# Designing a nanobody against the ATP synthase epsilon chain

The target is the epsilon chain of ATP synthase from Acidobacterium capsulatum, a small subunit of the enzyme's central stalk. The binder is a nanobody (VHH) of 112 residues.

Target sequence: MAEKKQIQVRLVTPDRILLDVMADAVEVPSKAGYFEAIHGHAPVLAQLWPGEVKVHGATGEGAGQRFLVARGFAEVLPERVTILAEVATTPDKVNHTAAEGLKQHGEELWQQAGDDASKYDAALESIAEAEMLLGSHAQHE

Starting nanobody: EVQLVESGGGLVQAGGSLRLSCVASGITIRNDLMAWYRQPPGNERDWVATIYKTYTNYADSVKGRFTVSRDNAKNTLYLQMNSLEPEDTATYYCWDKKRKIWGQGTLVTVSS

The predicted pose of the binder on its target:
């Protein structure tokens, strides 16, 4: 039976490494949508969209934790995925008051955007991040 | 393969109503920022309305008269236009921000 190779998955913020495991696969929330990386994936640099990093087939420390990420990049290599996120947290650590403030900010940007594409970009990202944090349950969108 | 197709335009008397449709194919628009623009004869394309999920925004000139909506099951964007005025005469286009694609447009003519 051929052994299935695993891929290293690292989740890094400016302050610390939150996850460094070997896994069968990782699903990454990107601006283009979720994608899955496995060992041997072609090199990709993807911009993150607010969402949950989903790690499959990992054992050891952190394997069962849910990580919510926003604002950053995923560097995909055949042997490793590094997720560099300015925001990375777990549902139990979400500050709901701060997330509500972020939602209000995004809604204000939305109302002011008119035909200004850059204000819509900022509004969409703020709203998406806030909804991720307030939802804390990926299946609820 | 990916396209937006508008329909529902036509000739209408001032004070009347029309509903425009924009059917998307080859993409799912559920989570896309979508917009309606219009181009009056001989003029630049003007923004009309924007929608993302339940969020909407409208140009001042149409606020209160036009309503943008979406039917995710039909992958279709709508523009309900009420209390139409001759100044609303234009070719109306739908737009998908994520892919920066436009439909071919549907002509609305509002007569006095």
């Amino acid at each position: 039976m051929a052994e299935k190779k695993q891929i290293q998955v690292r989740l890094v913020t400016p302050d610390r490494i939150l996850l460094d495991v070997m896994a069968d696969a990782v699903e990454v929330p990107s601006k283009a949508g979720y994608f899955e990386a496995i060992h041997g994936h072609a090199p990709v640099l993807a911009q993150l969209w607010p969402g949950e990093v989903k790690v499959h087939g990992a054992t050891g420390e952190g394997a069962g934790q849910r990580f919510l990420v926003a604002r950053g990049f995923a560097e995909v290599l055949p042997e490793r995925v590094t997720i560099l996120a300015e925001v990375a947290t777990t549902p139990d650590k979400v500050n709901h008051t701060a997330a509500e403030g972020l939602k209000q900010h995004g809604e204000e940007l939305w109302q002011q955007a008119g035909d200004d594409a850059s204000k819509y970009d900022a509004a969409l990202e703020s709203i998406a991040e806030a909804e991720m944090l307030l939802g804390s349950h990926a299946q609820h969108e | 393969e990916v396209q937006l197709v508008e329909s529902g335009g036509g000739l209408v008397q001032a004070g009347g109503s029309l509903r425009l449709s924009c059917v998307a194919s080859g993409i799912t628009i559920r989570n896309d920022l979508m917009a309606w623009y219009r181009q009056p004869p001989g003029n630049e394309r003007d923004w009309v309305a924007t929608i993302y999920k339940t969020y909407t925004n409208y140009a001042d000139s149409v606020k209160g008269r036009f309503t943008v909506s979406r039917d995710n099951a039909k992958n279709t964007l709508y523009l309900q236009m009420n209390s139409l005025e001759p100044e609303d005469t234009a070719t109306y286009y739908c737009w998908d921000k994520k892919r920066k694609i436009w439909g071919q447009g549907t002509l609305v003519t509002v007569s006095s």

The site on the target is mostly helical, comprising K103, E107, W110, Q111, A117, Y120, D121, L124, I127, A128 and E131, with loop residues K31, A32, G114 and D115. All structures and binding effects described here are computed, and none is measured.

Numbering is sequential along each chain and follows no antibody scheme. From here on, residues numbered below 100 are the nanobody's and those above 100 are the target's. Each round is compared with the parent sequence, meaning the best design so far.

## CDR2 and the surface around W110

What happens when T to I at position 56 is combined with N to R at position 57? T56 makes a backbone hydrogen bond to W110. N57 rests against W110 and hydrogen-bonds to its backbone and to Y120.

The pair is predicted to destabilize the complex greatly. I56 only grazes W110, while R57 lies against W110 and Y120 and hydrogen-bonds to Y120 and the Q111 backbone. Contacts from L33 to W110 and W47 to G114 disappear, as does the hydrogen bond from T50 to Y120. The loop may sit less snugly, but neither mutation can be singled out.

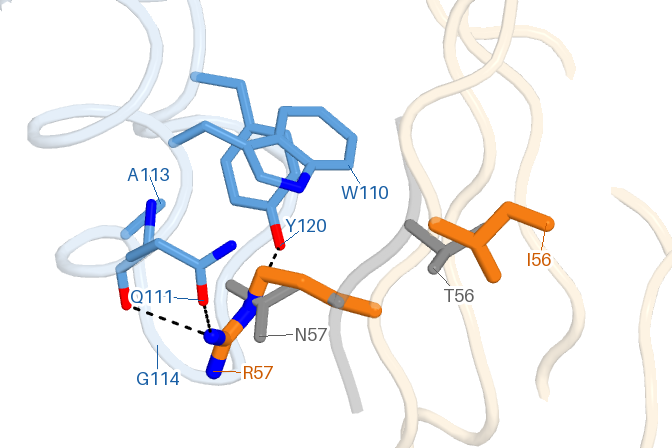
T to I at position 56 and N to R at position 57 near target W110, Q111 and Y120, with old side chains gray, new ones orange and target residues blue. Dashes in these pictures mark polar contacts in a single prediction; the discussion ignores those that don't recur across predictions.

What is the effect of Y to A at position 52, where tyrosine lies against W110 and L124?

It is predicted to be neutral, and the parent sequence stays. Alanine still touches both partners. L33 loses W110 and L124, and K53 loses its salt bridge to E131, but Y55 gains a hydrogen bond to E131, N57 settles against Y120 and K97 meets A117. These gains may offset the losses.

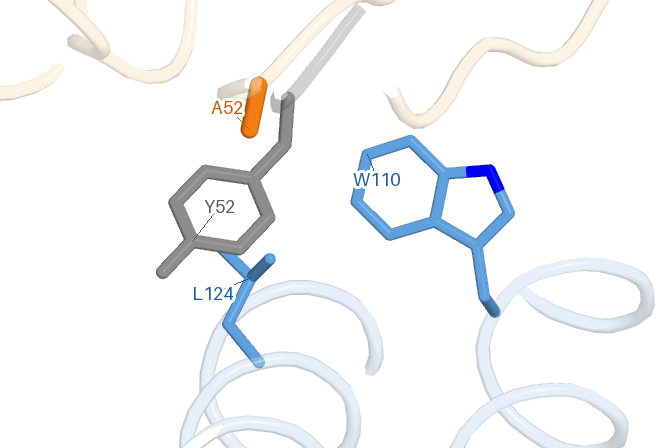
Y to A at position 52, beside target W110 and L124.

How does Y to W at position 52 fare against the same W110 and L124?

Predicted affinity increases, and W52 joins the parent sequence. Tryptophan keeps both contacts and also reaches I127. Its broad double ring probably covers more of this hydrophobic helix face.

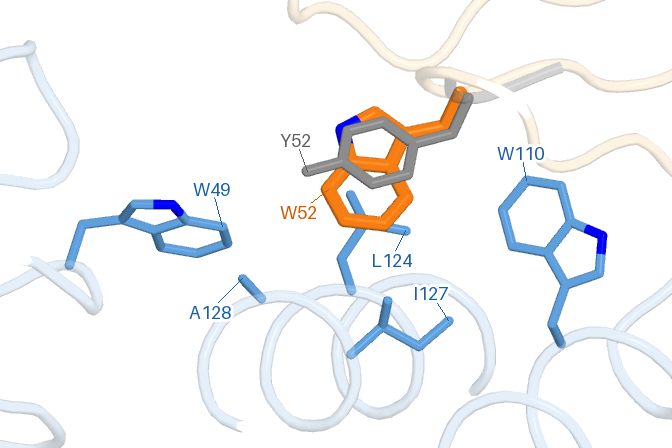
Y to W at position 52, with target W110, L124, I127 and A128.

What follows from N to V at position 57, where asparagine touches W110 and hydrogen-bonds to its backbone and to Y120?

The mutation is predicted to be neutral and is not kept. Valine gives up both hydrogen bonds but nestles against W110, Q111 and Y120, and W47 gains a hydrogen bond to the G114 backbone. The new contacts seem to make up for the old polar ones.

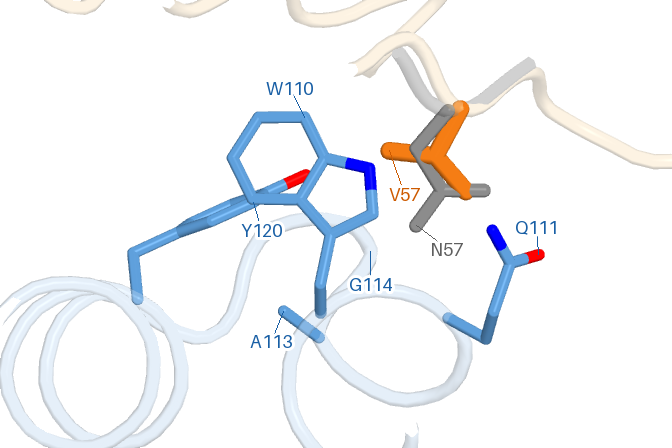
N to V at position 57, near target W110, Q111 and Y120.

## CDR1, the CDR2 tip and target E107

What does L to F at position 33 do together with Y to N at position 55? L33, in CDR1, touches W110, Y120 and L124. Y55 hydrogen-bonds to E107 and lies against E107, W110 and I127.

Predicted affinity is much lower. F33 keeps leucine's partners, whereas N55 touches only W110. The visible losses are at position 55, though this round cannot divide the cost between the mutations.

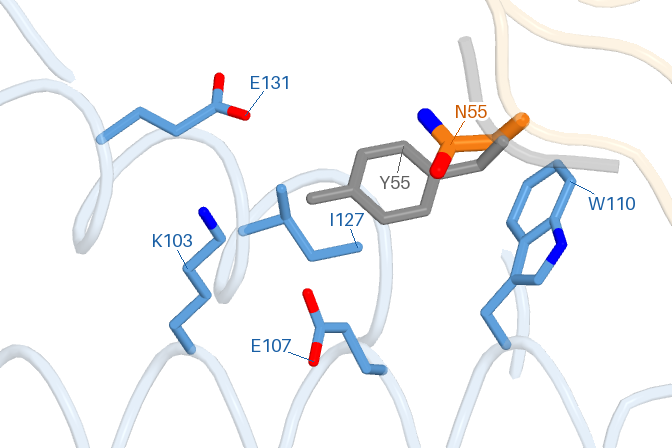
Y to N at position 55, with target E107, W110 and I127.

How does the complex respond to Y to V at position 55 with T to Q at position 56? Y55 spans E107, W110 and I127, and T56 has its backbone hydrogen bond to W110.

The combination is computed to be strongly unfavorable. V55 contacts only W110, Q56 hardly meets it, and the nanobody shifts on the target. L33 trades W110 and L124 for D115 and A117, and D115 loses W47 while gaining a hydrogen bond from Y37. The two original residues may together help hold the nanobody in place.

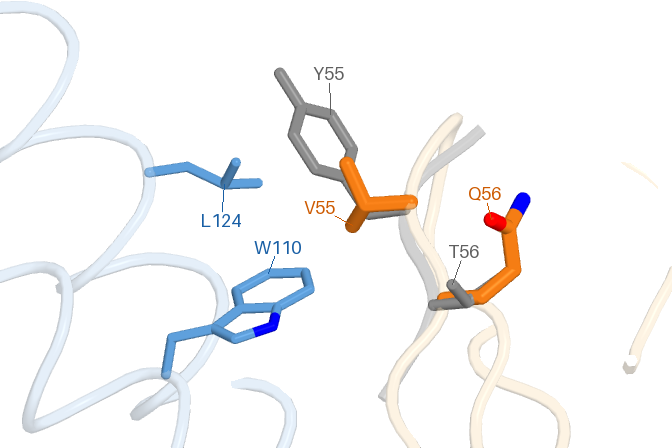
Y to V at position 55 and T to Q at position 56 near target W110 and L124, with the old binder laid onto the new pose.

What about Y to N at position 55 alone, replacing the tyrosine that meets E107, W110 and I127?

Predicted affinity decreases. Asparagine retains only W110 and is probably too short to reach the others. The drop is smaller than when F33 accompanies it, which suggests that phenylalanine adds a cost of its own in that pair.

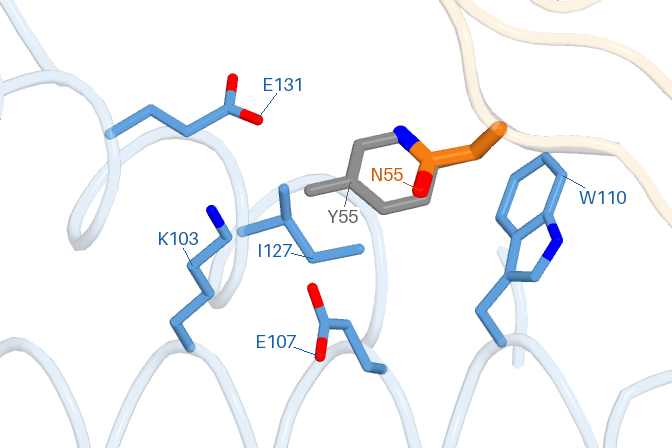
Y to N at position 55 as a single mutation, near target E107, W110 and I127.

What is the outcome of Y to K at position 55, where the tyrosine hydrogen-bonds to E107 and covers W110 and I127?

It is predicted to be deleterious, even though lysine forms a salt bridge with E107 and still touches W110 and I127. Reaching the same partners is apparently not enough. A flexible, charged chain probably fits this surface less well than a flat, rigid ring.

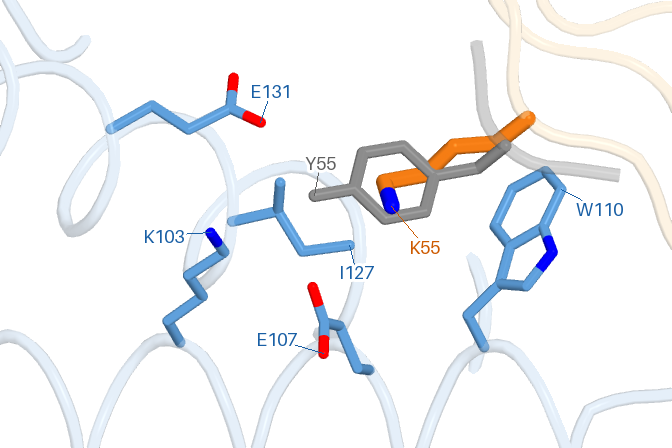
Y to K at position 55, with target E107, W110 and I127.

What comes of T to Y at position 56, which hydrogen-bonds to W110 through the backbone?

Predicted affinity is essentially unchanged, so T56 stays. The hydrogen bond survives and the ring finds no new partner, suggesting that the extra bulk lies away from the target.

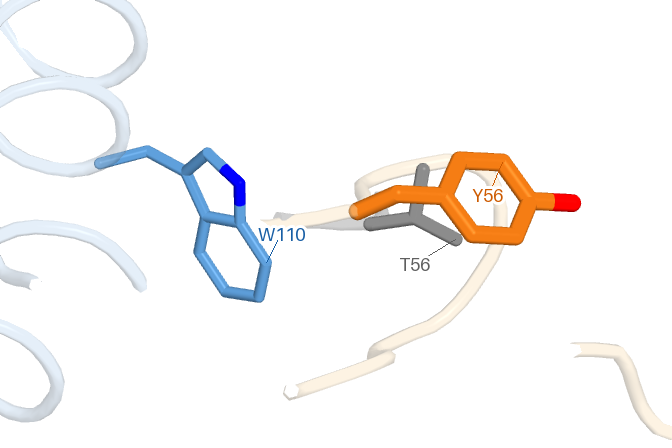
T to Y at position 56, beside target W110.

## The base of CDR2 and target Y120

What happens with T to M at position 50 and I to V at position 51? T50 touches W110 and Y120 and hydrogen-bonds to Y120, while I51 only brushes W110.

Together they are predicted to stabilize the complex, and both enter the parent sequence alongside W52. M50 lacks the hydrogen bond but contacts A117 as well as W110 and Y120, and W95 in CDR3 now meets A117 too. V51 remains marginal. Fuller nonpolar packing around A117 is a plausible reason, although neither mutation is tested alone.

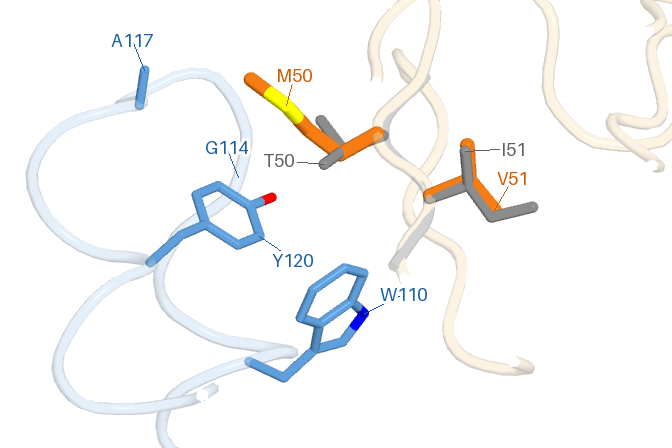
T to M at position 50 and I to V at position 51, with target W110, A117 and Y120.

## The helix face of W110, L124 and I127

How does Y to L at position 55 compare with the tyrosine that bridges E107, W110 and I127?

The mutation is computed to be unfavorable. Leucine touches W110 alone and cannot hydrogen-bond to E107. Hydrophobic character seems insufficient here without tyrosine's reach and polar tip.

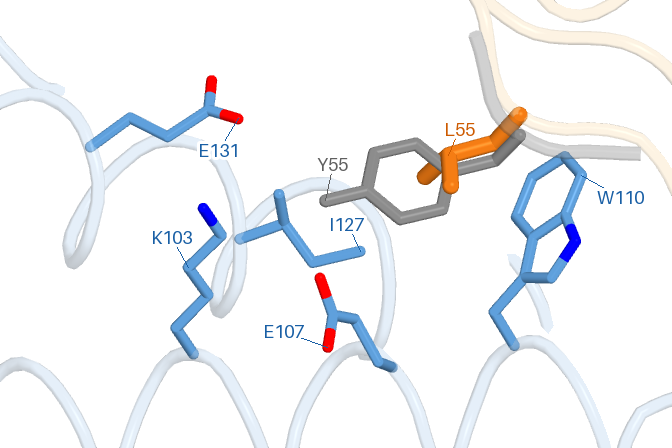
Y to L at position 55, near target E107, W110 and I127.

What does W to V at position 52 do, given that tryptophan covers W110, L124 and I127?

Predicted affinity decreases sharply. Valine keeps W110 and L124 but loses I127, the contact that tryptophan adds. Size cannot be the whole story, since alanine matches tyrosine here in an earlier parent sequence, and the contacts do not fully explain so large a drop.

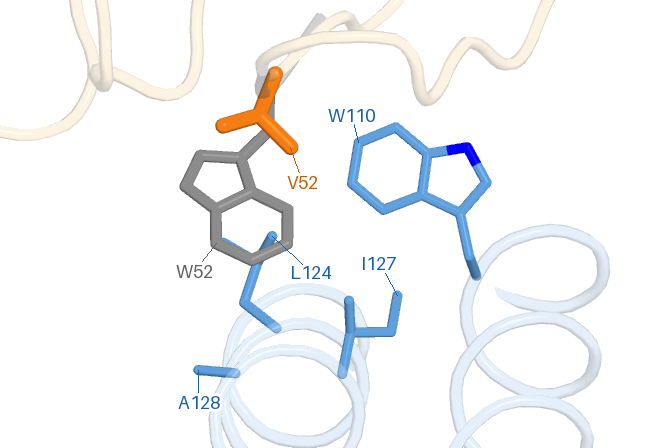
W to V at position 52, with target W110, L124 and I127.

What is the effect of Y to G at position 55, where the ring meets E107, W110 and I127?

It is predicted to be severely deleterious. No reliable binding arrangement emerges, so new contacts cannot be described. Glycine removes the whole side chain and may also loosen the loop.

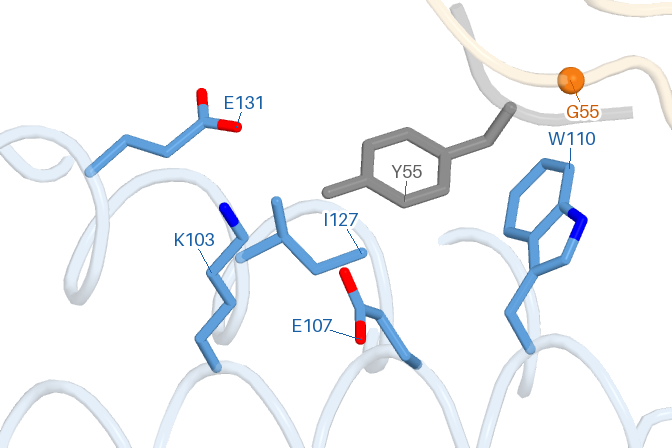
Y to G at position 55, with target E107, W110 and I127.

How does L to I at position 33 fare, where leucine sits against W110, Y120 and L124?

Predicted affinity is lower. Isoleucine keeps Y120 and L124 but misses W110. The two side chains are isomers, so shape is the likely cause: isoleucine branches closer to the backbone.

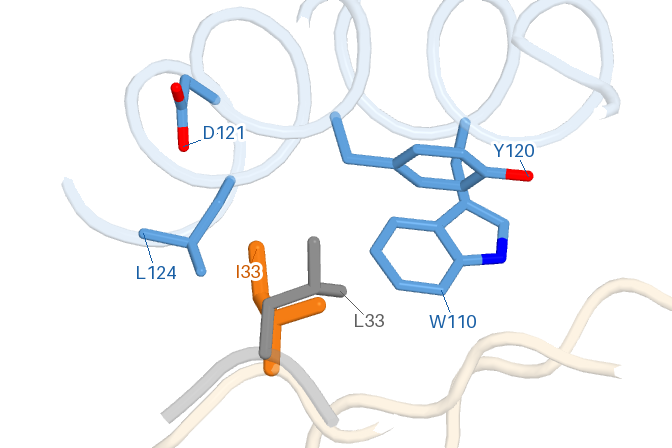
L to I at position 33, near target W110, Y120 and L124.

What results from W to F at position 52 with T to D at position 56? W52 spans W110, L124 and I127, and T56 makes its backbone hydrogen bond to W110.

The pair is predicted to destabilize the complex substantially. F52 touches W110 and L124 but not I127, while D56 preserves the hydrogen bond. The smaller ring may be costly, as may a new negative charge facing an acidic site, but their effects cannot be separated.

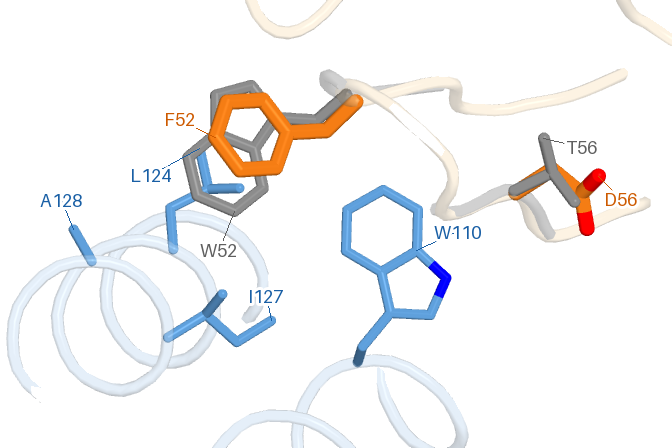
W to F at position 52 and T to D at position 56, with target W110, L124 and I127.

## CDR2 and CDR3 at target E107 and D121

What happens when Y to W at position 55 accompanies K to A at position 97? Y55 engages E107, W110 and I127. K97, in CDR3, touches A117 and forms a salt bridge with D121.

The combination is computed to be highly unfavorable, and the nanobody cannot be placed on the target with confidence. Tryptophan may fit poorly and alanine cannot form the salt bridge, so either or both could be responsible.

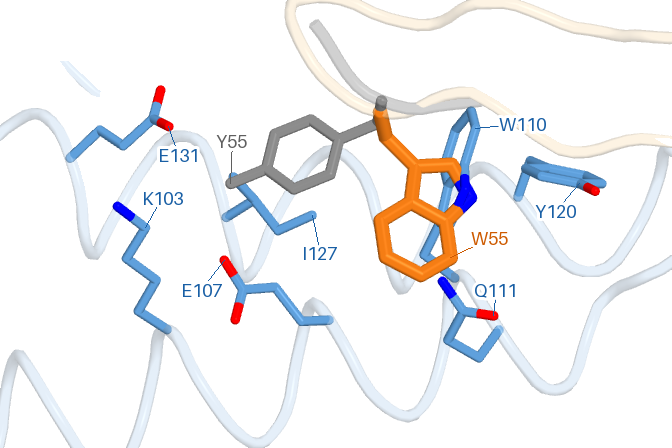
Y to W at position 55 near target E107, W110 and I127, with the variant laid onto the earlier design's pose.

## The resulting interface

The best design carries T to M at position 50, I to V at position 51 and Y to W at position 52. Its predicted affinity is much higher than that of the starting nanobody, and its interface is modelled with confidence.

Final nanobody: EVQLVESGGGLVQAGGSLRLSCVASGITIRNDLMAWYRQPPGNERDWVAMVWKTYTNYADSVKGRFTVSRDNAKNTLYLQMNSLEPEDTATYYCWDKKRKIWGQGTLVTVSS

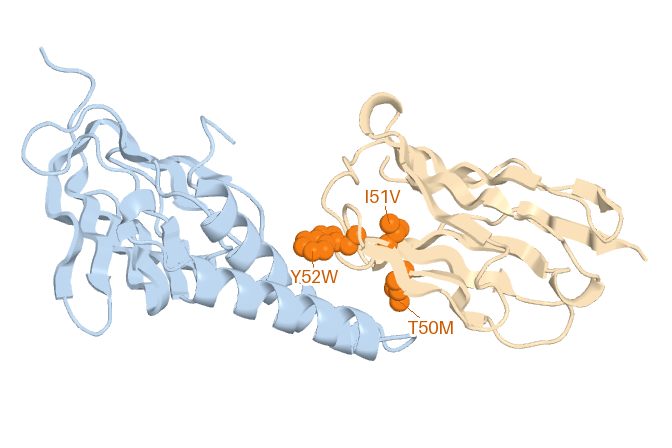
The whole final complex, with the target pale blue, the binder pale orange and the side chains that differ from the start as orange spheres.

## What this target wants from a binder

The predictions favor close nonpolar packing around the target's W110, A117, Y120, L124 and I127. On the nanobody, that means tryptophan at position 52 to reach I127, leucine at position 33, and methionine at position 50 as tested with V51. They also favor tyrosine at position 55, whose ring covers W110 and I127 while its hydroxyl can bond to E107. Every single replacement tried there lowers predicted affinity.

Around this core, W47 rests on G114 and D115, and K53 and K97 pair with the acidic E131 and D121. These contacts persist in the best design, though none is tested by a single mutation. Position 56 tolerates tyrosine and position 57 tolerates valine, with no predicted gain.

The predictions argue against replacing Y55, shrinking W52 or putting isoleucine at position 33. Pairs that alter position 56 along with 52, 55 or 57 also fare badly, as do the pairs containing F33 or A97, although the individual costs remain uncertain.